# Walking through a nanobody design against a bacterial GIY-YIG protein

The target, a bacterial GIY-YIG domain-containing protein: METLYYVYVLRSLKDGMNYTGYTQNLKLRFEQHTKGKVESTKNRRPLVLIYFEGCLNQQDATHREKYLKTHYGKMYLKNRLKHWHDESSNLI

The starting binder, a nanobody: QVQLQESGGGLVQPGGSLRLSCAASGRTFRIYSASWFRQAPGKEREFVATADWRFGLIFYADSVQGRFTVSRDNAKNTVYLQMNSLKPEDTAVYYCAILVVRRGEPPSGYWGQGTQVTVSS

The two are predicted to dock like this:
């Protein structure tokens, strides 16, 4: 079975800012964040998963994580998620 | 403006059950994610449960796993925390937080004012 490598983005409902991370086990890592076992996000809970990407190569995932933390990566992500914002509003 | 009102707290004997409600008032919206926290006197606020119904991700604190269940009723804009087999250590003020999504605005979190749950030994 091939291993998937994930880059993920959480939104803090406390401060409205994002967190970008890397993991091979997305469900487990999100659970760790939720339970306060990740120091960098412990005091920023609750956290909501808003985006993730999977790929087949670890280096590609870590390079992507690094990119998404840059100014241009943040602009990319804002653009990538614009319809999620609009689509969610339409469900009301 | 969205306001959250927790209710359903009270005094209950050990082994008893309560259902907490977290009702959102104001404009119509949908609840996609909710979290419950609690705070006992002299302690830090503690995680109880979270649910993200969009992704089917539901987590509970180890201390409540198997006894508490989070649910929602979209027609009523309400989140519930069903608490069974209550123990004295469950005594706390319980808070809810929800993700609200509205057209043209970033997703926003809202917190309730809390409801007291007391489990007498």
């Amino acid at each position: 079975m091939e291993t998937l490598y994930y880059v993920y983005v959480l939104r803090s409902l406390k401060d409205g800012m994002n967190y970008t991370g890397y993991t091979q086990n997305l469900k487990l890592r999100f659970e760790q964040h939720t339970k306060g076992k990740v120091e960098s996000t412990k005091n920023r809970r609750p956290l909501v998963l808003i985006y993730f990407e999977g790929c087949l190569n670890q280096q590609d995932a870590t390079h992507r994580e690094k990119y998404l933390k840059t100014h241009y990566g943040k602009m990319y992500l804002k653009n990538r998620l614009k319809h999620w914002h609009d689509e969610s509003s339409n469900l009301i | 403006q969205v306001q959250l009102q927790e209710s359903g707290g009270g005094l209950v004997q050990p082994g008893g059950s309560l259902r907490l409600s977290c009702a959102a008032s104001g404009r119509t919206f949908r609840i996609y994610s909710a979290s419950w926290f609690r705070q006992a006197p002299g302690k830090e606020r503690e995680f109880v449960a979270t649910a993200d119904w969009r992704f089917g991700l539901i987590f509970y604190a180890d201390s409540v796993q198997g006894r508490f269940t989070v649910s929602r009723d979209n027609a009523k804009n309400t989140v519930y925390l069903q608490m069974n087999s209550l123990k004295p250590e469950d005594t706390a003020v319980y808070y809810c937080a929800i993700l609200v999504v509205r057209r043209g605005e970033p997703p926003s979190g809202y917190w309730g004012q809390g409801t007291q749950v007391t489990v007498s030994s």

The site took in a target helix running through Lys27 to Lys35, a strand around Val48 and Leu49, the loop residues Leu13 and Pro46, and a stretch from Trp84 to Ile92 near the end of the chain. At the start, the binder's CDR2 lay against the helix and strand, CDR1 reached Leu91 and Ile92, and CDR3 met Leu13, Val48, Ser88 and Ser89. Framework residues joined in around Pro46 and Lys35.

Nothing here was measured: every structure and every effect on binding is a model's prediction. Residues are numbered sequentially along each chain, without antibody numbering conventions. All changes were to the binder, each made on the best design so far and judged against it.

Design 1. Looking at Ser33 to Ala, the predicted binding verdict was neutral. This CDR1 serine only grazed the target's Val48, and alanine made no lasting contact. The hydroxyl seemed to contribute little at this stage, and the starting design stayed in place.

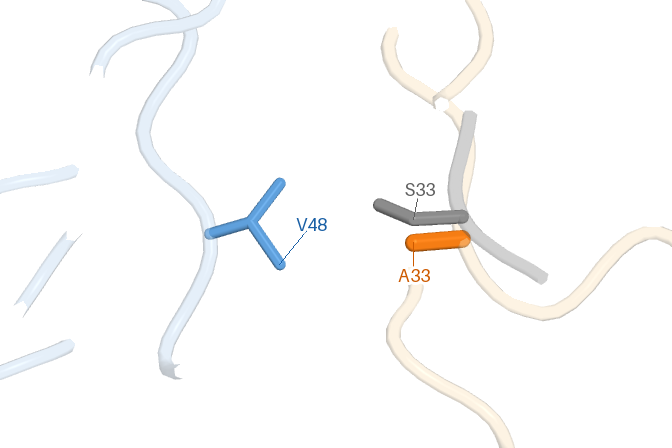
Ser33 to Ala beside the target's Val48, with the old side chain in gray, the new one in orange and target residues in blue. Each close-up shows one of several predicted models, with close polar atoms joined by dashes; the text goes by what most predictions agree on, which may be fewer bonds.

Design 2. What Arg30 to Thr and Tyr32 to Asp did, basically, was leave predicted binding as it was. Both CDR1 residues had rested on the target's Leu91, and neither of the shorter replacements held a contact. This suggested that Leu91 offered little grip. The changes were not kept.

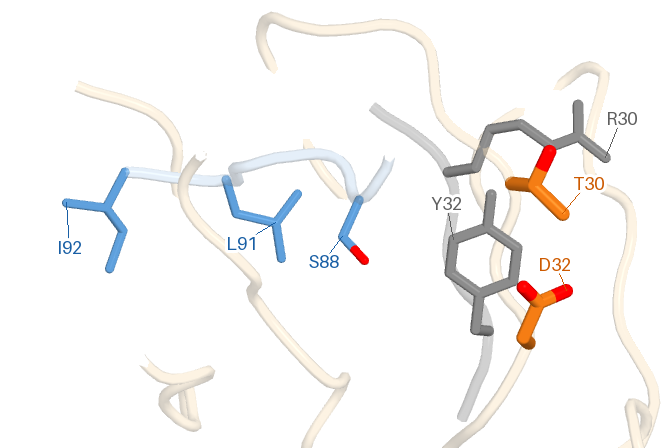
Arg30 to Thr and Tyr32 to Asp, with the target's Ser88, Leu91 and Ile92.

Design 3. The predicted outcome of Thr50 to Gly and Leu57 to Lys was a large loss of binding. In CDR2, Thr50 had leaned on the target's Thr34, and Leu57 on its Lys27 and Phe30. Afterwards the binder could not be placed reliably. Glycine removes a side chain, and lysine would put positive charge beside Lys27, so either could have been responsible. Both were dropped.

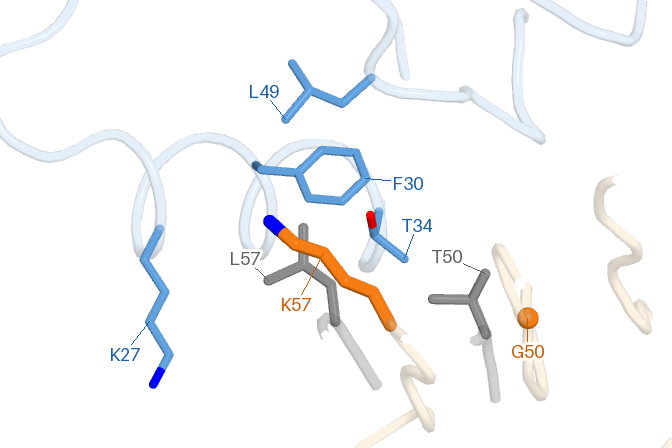
Thr50 to Gly and Leu57 to Lys, with the target's Lys27, Phe30, Thr34 and Leu49.

Design 4. For Tyr32 to Asn and Glu105 to Asp, the computed verdict was neutral. Asn32 gave up the contact with the target's Leu91, while CDR3 position 105 brushed its His85 with either acid. The tyrosine again looked dispensable, and the starting design remained the best so far.

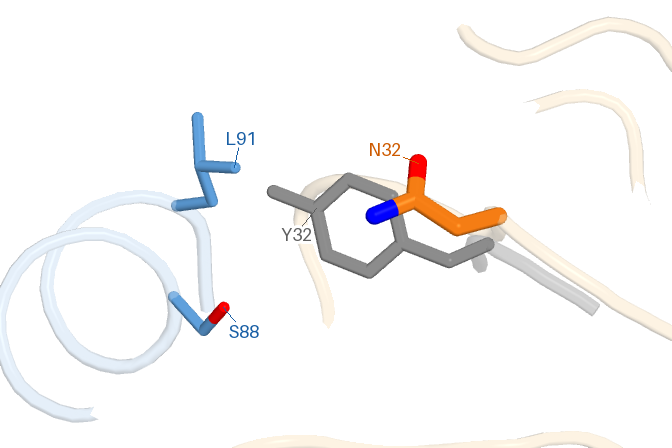
Tyr32 to Asn, with the target's Ser88 and Leu91.

Design 5. Changing Arg30 to Leu and Arg102 to Trp left predicted binding about where it was. Leu30 still met the target's Leu91. In CDR3, Trp102 lost the backbone hydrogen bond to the target's Ser89 and only skimmed that residue and Asp86. The binder's Tyr32 and Phe59 also let go of Leu91 and Thr34, respectively. The large ring found no snug site, and neither change was kept.

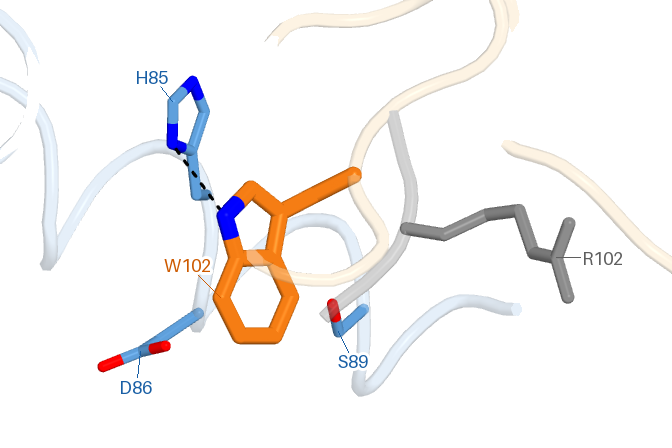
Arg102 to Trp near the target's His85, Asp86 and Ser89, with the old binder laid onto the new pose.

Design 6. The modelled outcome of Tyr32 to Asn and Leu57 to Ile was a loss of binding. The old residues had touched the target's Leu91 and its Lys27 and Phe30, respectively, but the new design had no dependable pose. Since Asn32 was tolerated in design 4, suspicion fell on Ile57. Isoleucine branches closer to the backbone than leucine, so it may have fitted the helix poorly despite being just as hydrophobic. The pair was dropped.

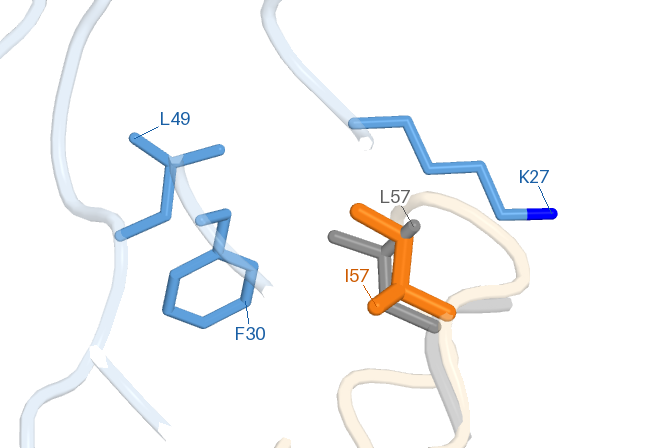
Leu57 to Ile, with the target's Lys27, Phe30 and Leu49.

Design 7. Looking at Ala97 to Ser and Pro106 to Tyr, both in CDR3, the predicted verdict was neutral. Ser97 added a faint touch of the target's Leu13 to an equally faint one of Pro46. Pro106 had grazed the target's Arg11, whereas tyrosine settled against Lys78. Meanwhile, the binder's Tyr32 left Leu91. Contacts were traded without evident benefit, and the changes were set aside.

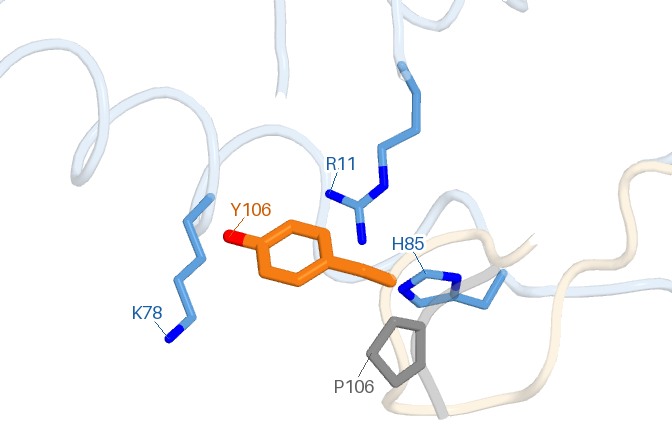
Pro106 to Tyr, with the target's Arg11, Lys78 and His85.

Design 8. What Arg30 to Gln and Pro106 to Met did was leave expected binding essentially unchanged. Gln30 had a looser hold on the target's Leu91, and Met106 only brushed its Arg11, as proline had. Both positions behaved like the tolerant rim of an interface. Neither change was carried forward.

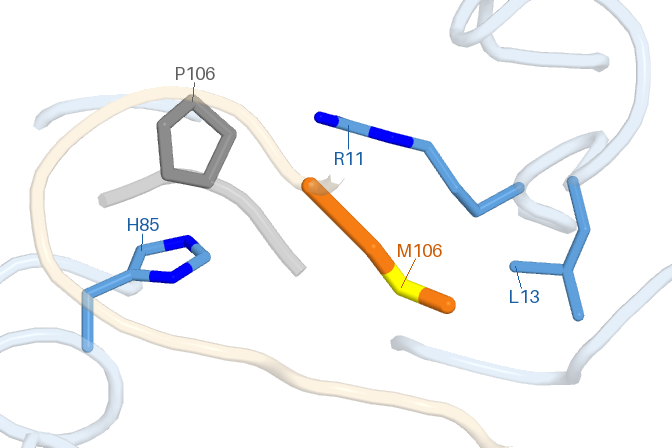
Pro106 to Met, with the target's Arg11, Leu13 and His85.

Design 9. The outcome of Tyr32 to Ile was no real change in predicted binding. The side chain left the target's Leu91 and just reached its Trp84, while the binder's Pro107 came to rest on His85. An aliphatic group can pair well with a tryptophan ring, but this touch was perhaps too light to matter. The starting design still stood.

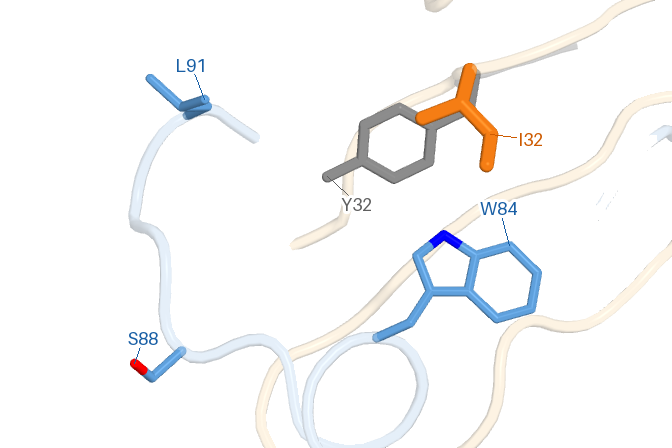
Tyr32 to Ile, with the target's Trp84, Ser88 and Leu91.

Design 10. For Asp52 to Arg and Phe55 to Tyr, the predicted verdict was strongly unfavorable. In CDR2, Asp52 had lain just within reach of the target's Val48 and Leu49, and Phe55 had sat on Leu49. No trustworthy pose remained. A long, charged arginine may have crowded the strand, though the added tyrosine hydroxyl could not be ruled out. Both were discarded.

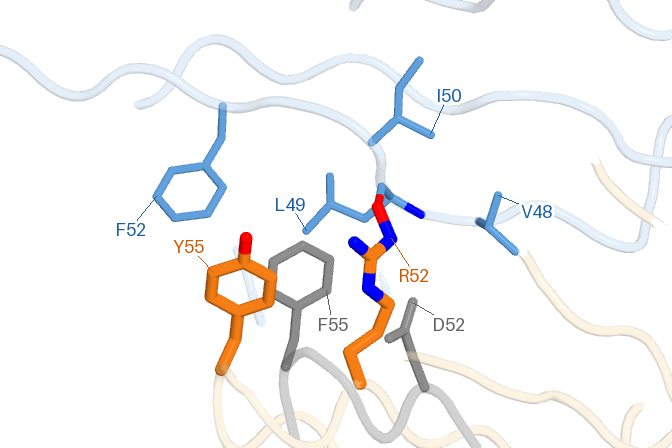
Asp52 to Arg and Phe55 to Tyr, with the target's Val48, Leu49, Ile50 and Phe52.

Design 11. Changing Phe29 to Trp basically left modelled binding as it was. The CDR1 phenylalanine had lain against the target's Ile92. Tryptophan only skimmed Ser88, and the binder's Tyr32 lost Leu91. The target's last few residues again looked unimportant, and the change was not kept.

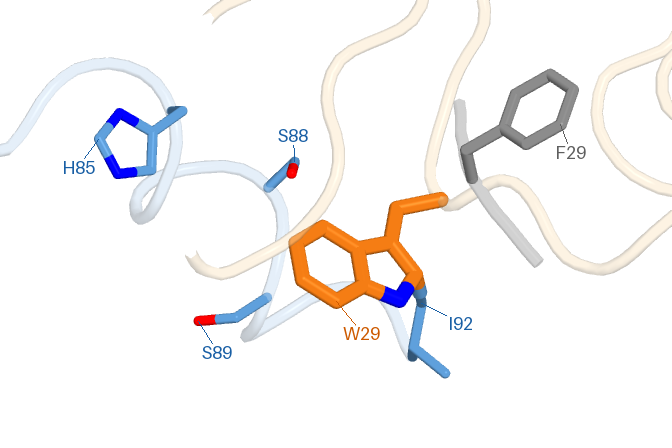
Phe29 to Trp near the target's His85, Ser88, Ser89 and Ile92, with the old binder laid onto the new pose.

Design 12. The predicted outcome of Thr28 to Val and Phe55 to Val was no real change in binding. CDR1 position 28 lost a glancing contact with the target's Ile92, and Val55 no longer reached its Leu49. The binder also shifted its pose, which may have offset the missing ring, though the contacts did not show how. The starting design was retained.

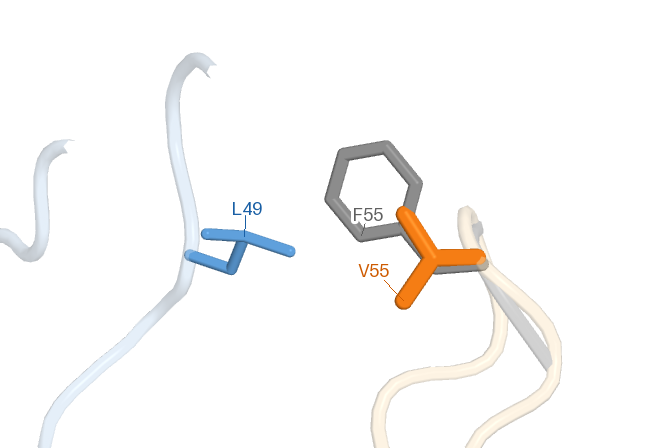
Phe55 to Val, with the target's Leu49.

Design 13. Looking at Arg30 to Lys and Leu99 to Tyr, the computed verdict was favorable. Lys30 met the target's Leu91 as arginine had, though the binder's Tyr32 lost it. In CDR3, Tyr99 kept leucine's contacts with the target's Leu13 and Val48 and extended to Trp84. A larger ring spanning these hydrophobic residues was the likelier cause, given the earlier tolerance at position 30, but it was not tested alone. Both changes entered the new best design so far.

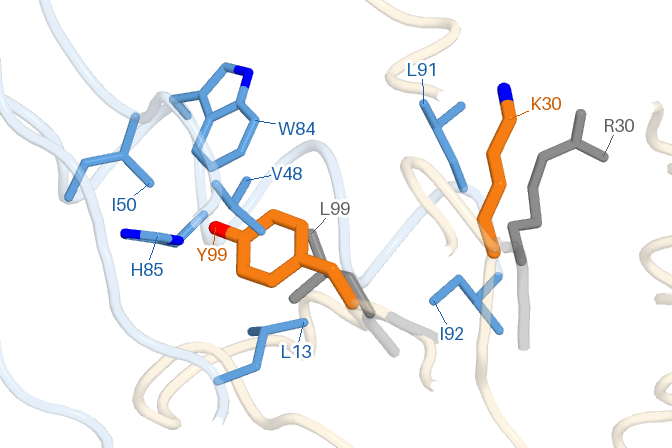
Arg30 to Lys and Leu99 to Tyr, with target residues including Leu13, Val48, Trp84 and Leu91.

Design 14. What Ser35 to Thr and Tyr99 to Ile did was reduce predicted binding. In CDR1, Thr35 lost serine's contact with the target's Pro46. Ile99 held the target's Leu13 and Val48 but fell short of Trp84. This fitted the idea that position 99 needed reach as well as hydrophobicity, although Thr35 may have shared the blame. Design 13 remained the best so far.

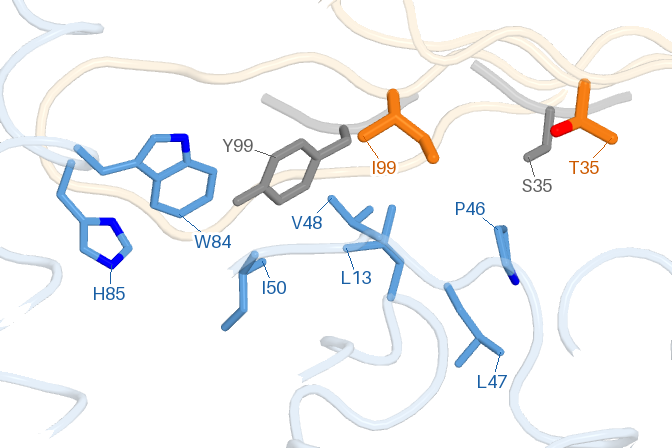
Ser35 to Thr and Tyr99 to Ile, with target residues including Leu13, Pro46, Val48 and Trp84.

Design 15. The outcome of Tyr32 to Leu and Arg54 to Ile was a predicted gain in binding. Tyr32 had by now lost steady contact, whereas leucine nestled against the target's Trp84, more fully than isoleucine had in design 9. In CDR2, Ile54 gave up arginine's hydrogen bond to the backbone of the target's Leu49 and made no firm contact, while the binder's Asp52 moved against the target's Phe30. Better hydrophobic packing plausibly outweighed the lost bond, though credit could not be divided. Both changes were carried forward.

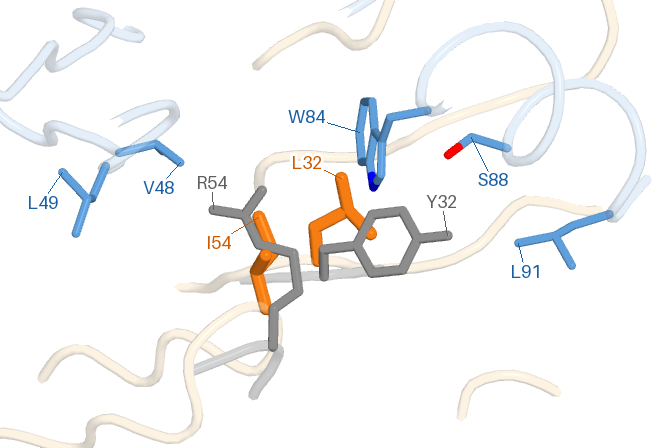
Tyr32 to Leu and Arg54 to Ile, with target residues including Val48, Leu49 and Trp84.

Design 16. For Thr50 to Ala and Gly109 to Arg, the modelled verdict was strongly unfavorable. Thr50 had rested on the target's Thr34, and Gly109 in CDR3 had grazed its Leu13. The new pose was too uncertain to interpret. As in design 3, shrinking Thr50 accompanied a large predicted loss, but arginine might also have lacked room where glycine had fitted. Design 15 stayed the best so far.

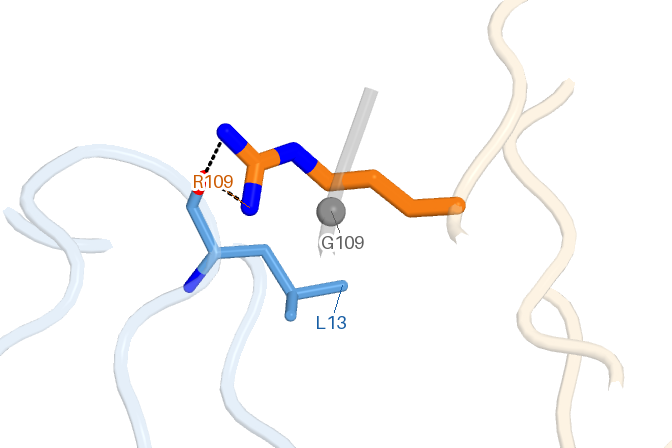
Gly109 to Arg, with the target's Leu13.

Design 17. Changing Ile54 to Val and Phe59 to Glu reduced expected binding. Neither residue at position 54 held a steady contact here. In CDR2, Phe59 had covered the target's Lys27, Phe30, Glu31 and Thr34, but glutamate kept only Glu31, bringing like charges together. Lost coverage of the helix and repulsion were the probable causes, and the pair was dropped.

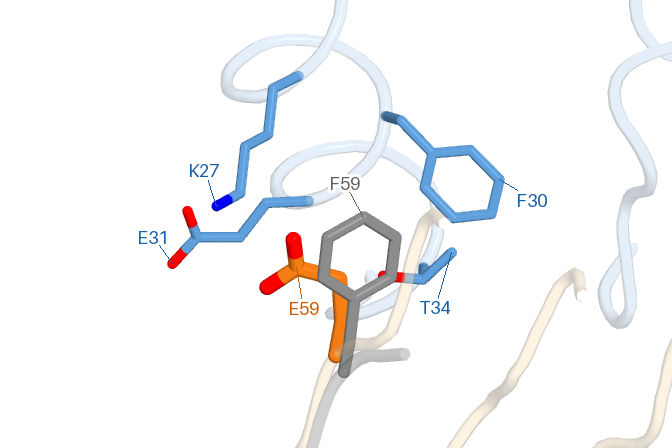
Phe59 to Glu, with the target's Lys27, Phe30, Glu31 and Thr34.

Design 18. The predicted outcome of Asp52 to Asn was a gain in binding. Asparagine kept the contact with the target's Phe30 and added a hydrogen bond to the backbone of Leu49. The binder's Ser33 also closed onto the target's Val48, and its Phe55 and Tyr99 onto Ile50. This single change earned the credit itself. Asparagine is about the size of aspartate, but it is uncharged and can donate a hydrogen bond, which probably suited a hydrophobic strand with available backbone. This became the best design so far.

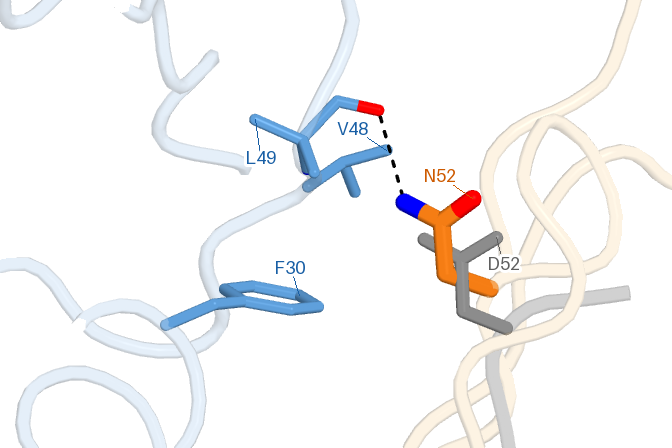
Asp52 to Asn, with the target's Phe30, Val48 and Leu49.

Design 19. Looking at Ser33 to Gly and Phe55 to Tyr, the computed verdict was unfavorable. Gly33 lost the newly firm contact with the target's Val48. Phe55 had spread along the target's Leu49, Ile50, Tyr51 and Phe52; tyrosine lost Tyr51 but hydrogen-bonded to the backbone of Ile50. The new bond apparently did not make up for lost packing or a more flexible CDR1. Neither change was kept.

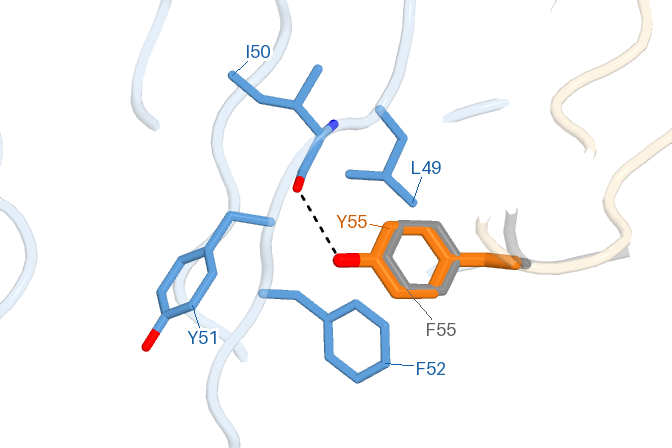
Phe55 to Tyr, with the target's Leu49, Ile50, Tyr51 and Phe52.

Design 18 was the best overall, carrying Arg30 to Lys, Tyr32 to Leu, Asp52 to Asn, Arg54 to Ile and Leu99 to Tyr. Its predicted binding was far better than the starting design's, though the modelled interface was only moderately certain. In that final model, the binder's Ile54 had joined Leu32 against the target's Trp84, and Tyr99 lay among its Arg11, Leu13, Val48 and Ile50.

The final sequence: QVQLQESGGGLVQPGGSLRLSCAASGRTFKILSASWFRQAPGKEREFVATANWIFGLIFYADSVQGRFTVSRDNAKNTVYLQMNSLKPEDTAVYYCAIYVVRRGEPPSGYWGQGTQVTVSS

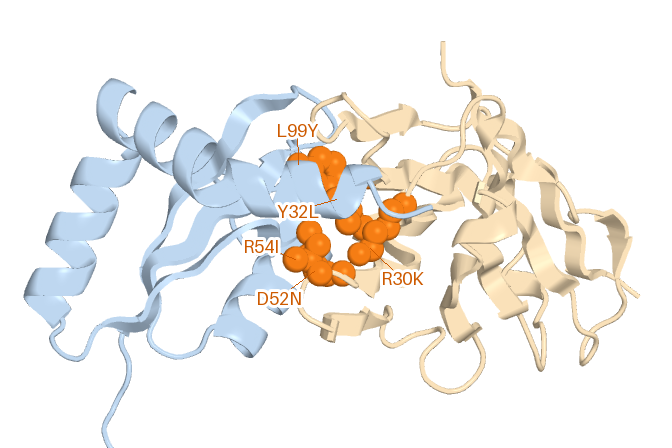
The final complex, with the target in pale blue, the binder in pale orange and the side chains that differ from the start as orange spheres.

For this target, the predictions favored close, largely uncharged packing over the strand and nearby Trp84. That meant a large aromatic at binder position 99, leucine at 32 and a small neutral hydrogen-bond donor at 52, facing the backbone of the target's Leu49. Asn52 was the only gain isolated by a single change. Phe55 covered the strand in the final model, though valine had been tolerated earlier in a shifted pose.

Along the target's helix, the predictions favored keeping the binder's Thr50, Leu57 and Phe59. Small serines at 33 and 35 met the target's Val48 and Pro46. The framework supplied untested support, with Phe37 and Trp111 on the target's Pro46, Phe47 on its Thr34 and Lys35, and Asp62 in a salt bridge with Lys35.

The changes to avoid, all inferred from paired changes, were shrinking binder position 50 or 99, placing lysine or isoleucine at 57, setting an acid at 59 beside the target's Glu31, and putting arginine at 52 or 109. Tyr55, Gly33 and Thr35 also appeared only in designs predicted to bind less well. Contacts with the target's Leu91 and Ile92 came and went with little predicted effect, so the predictions favored attention to the helix, the strand and Trp84.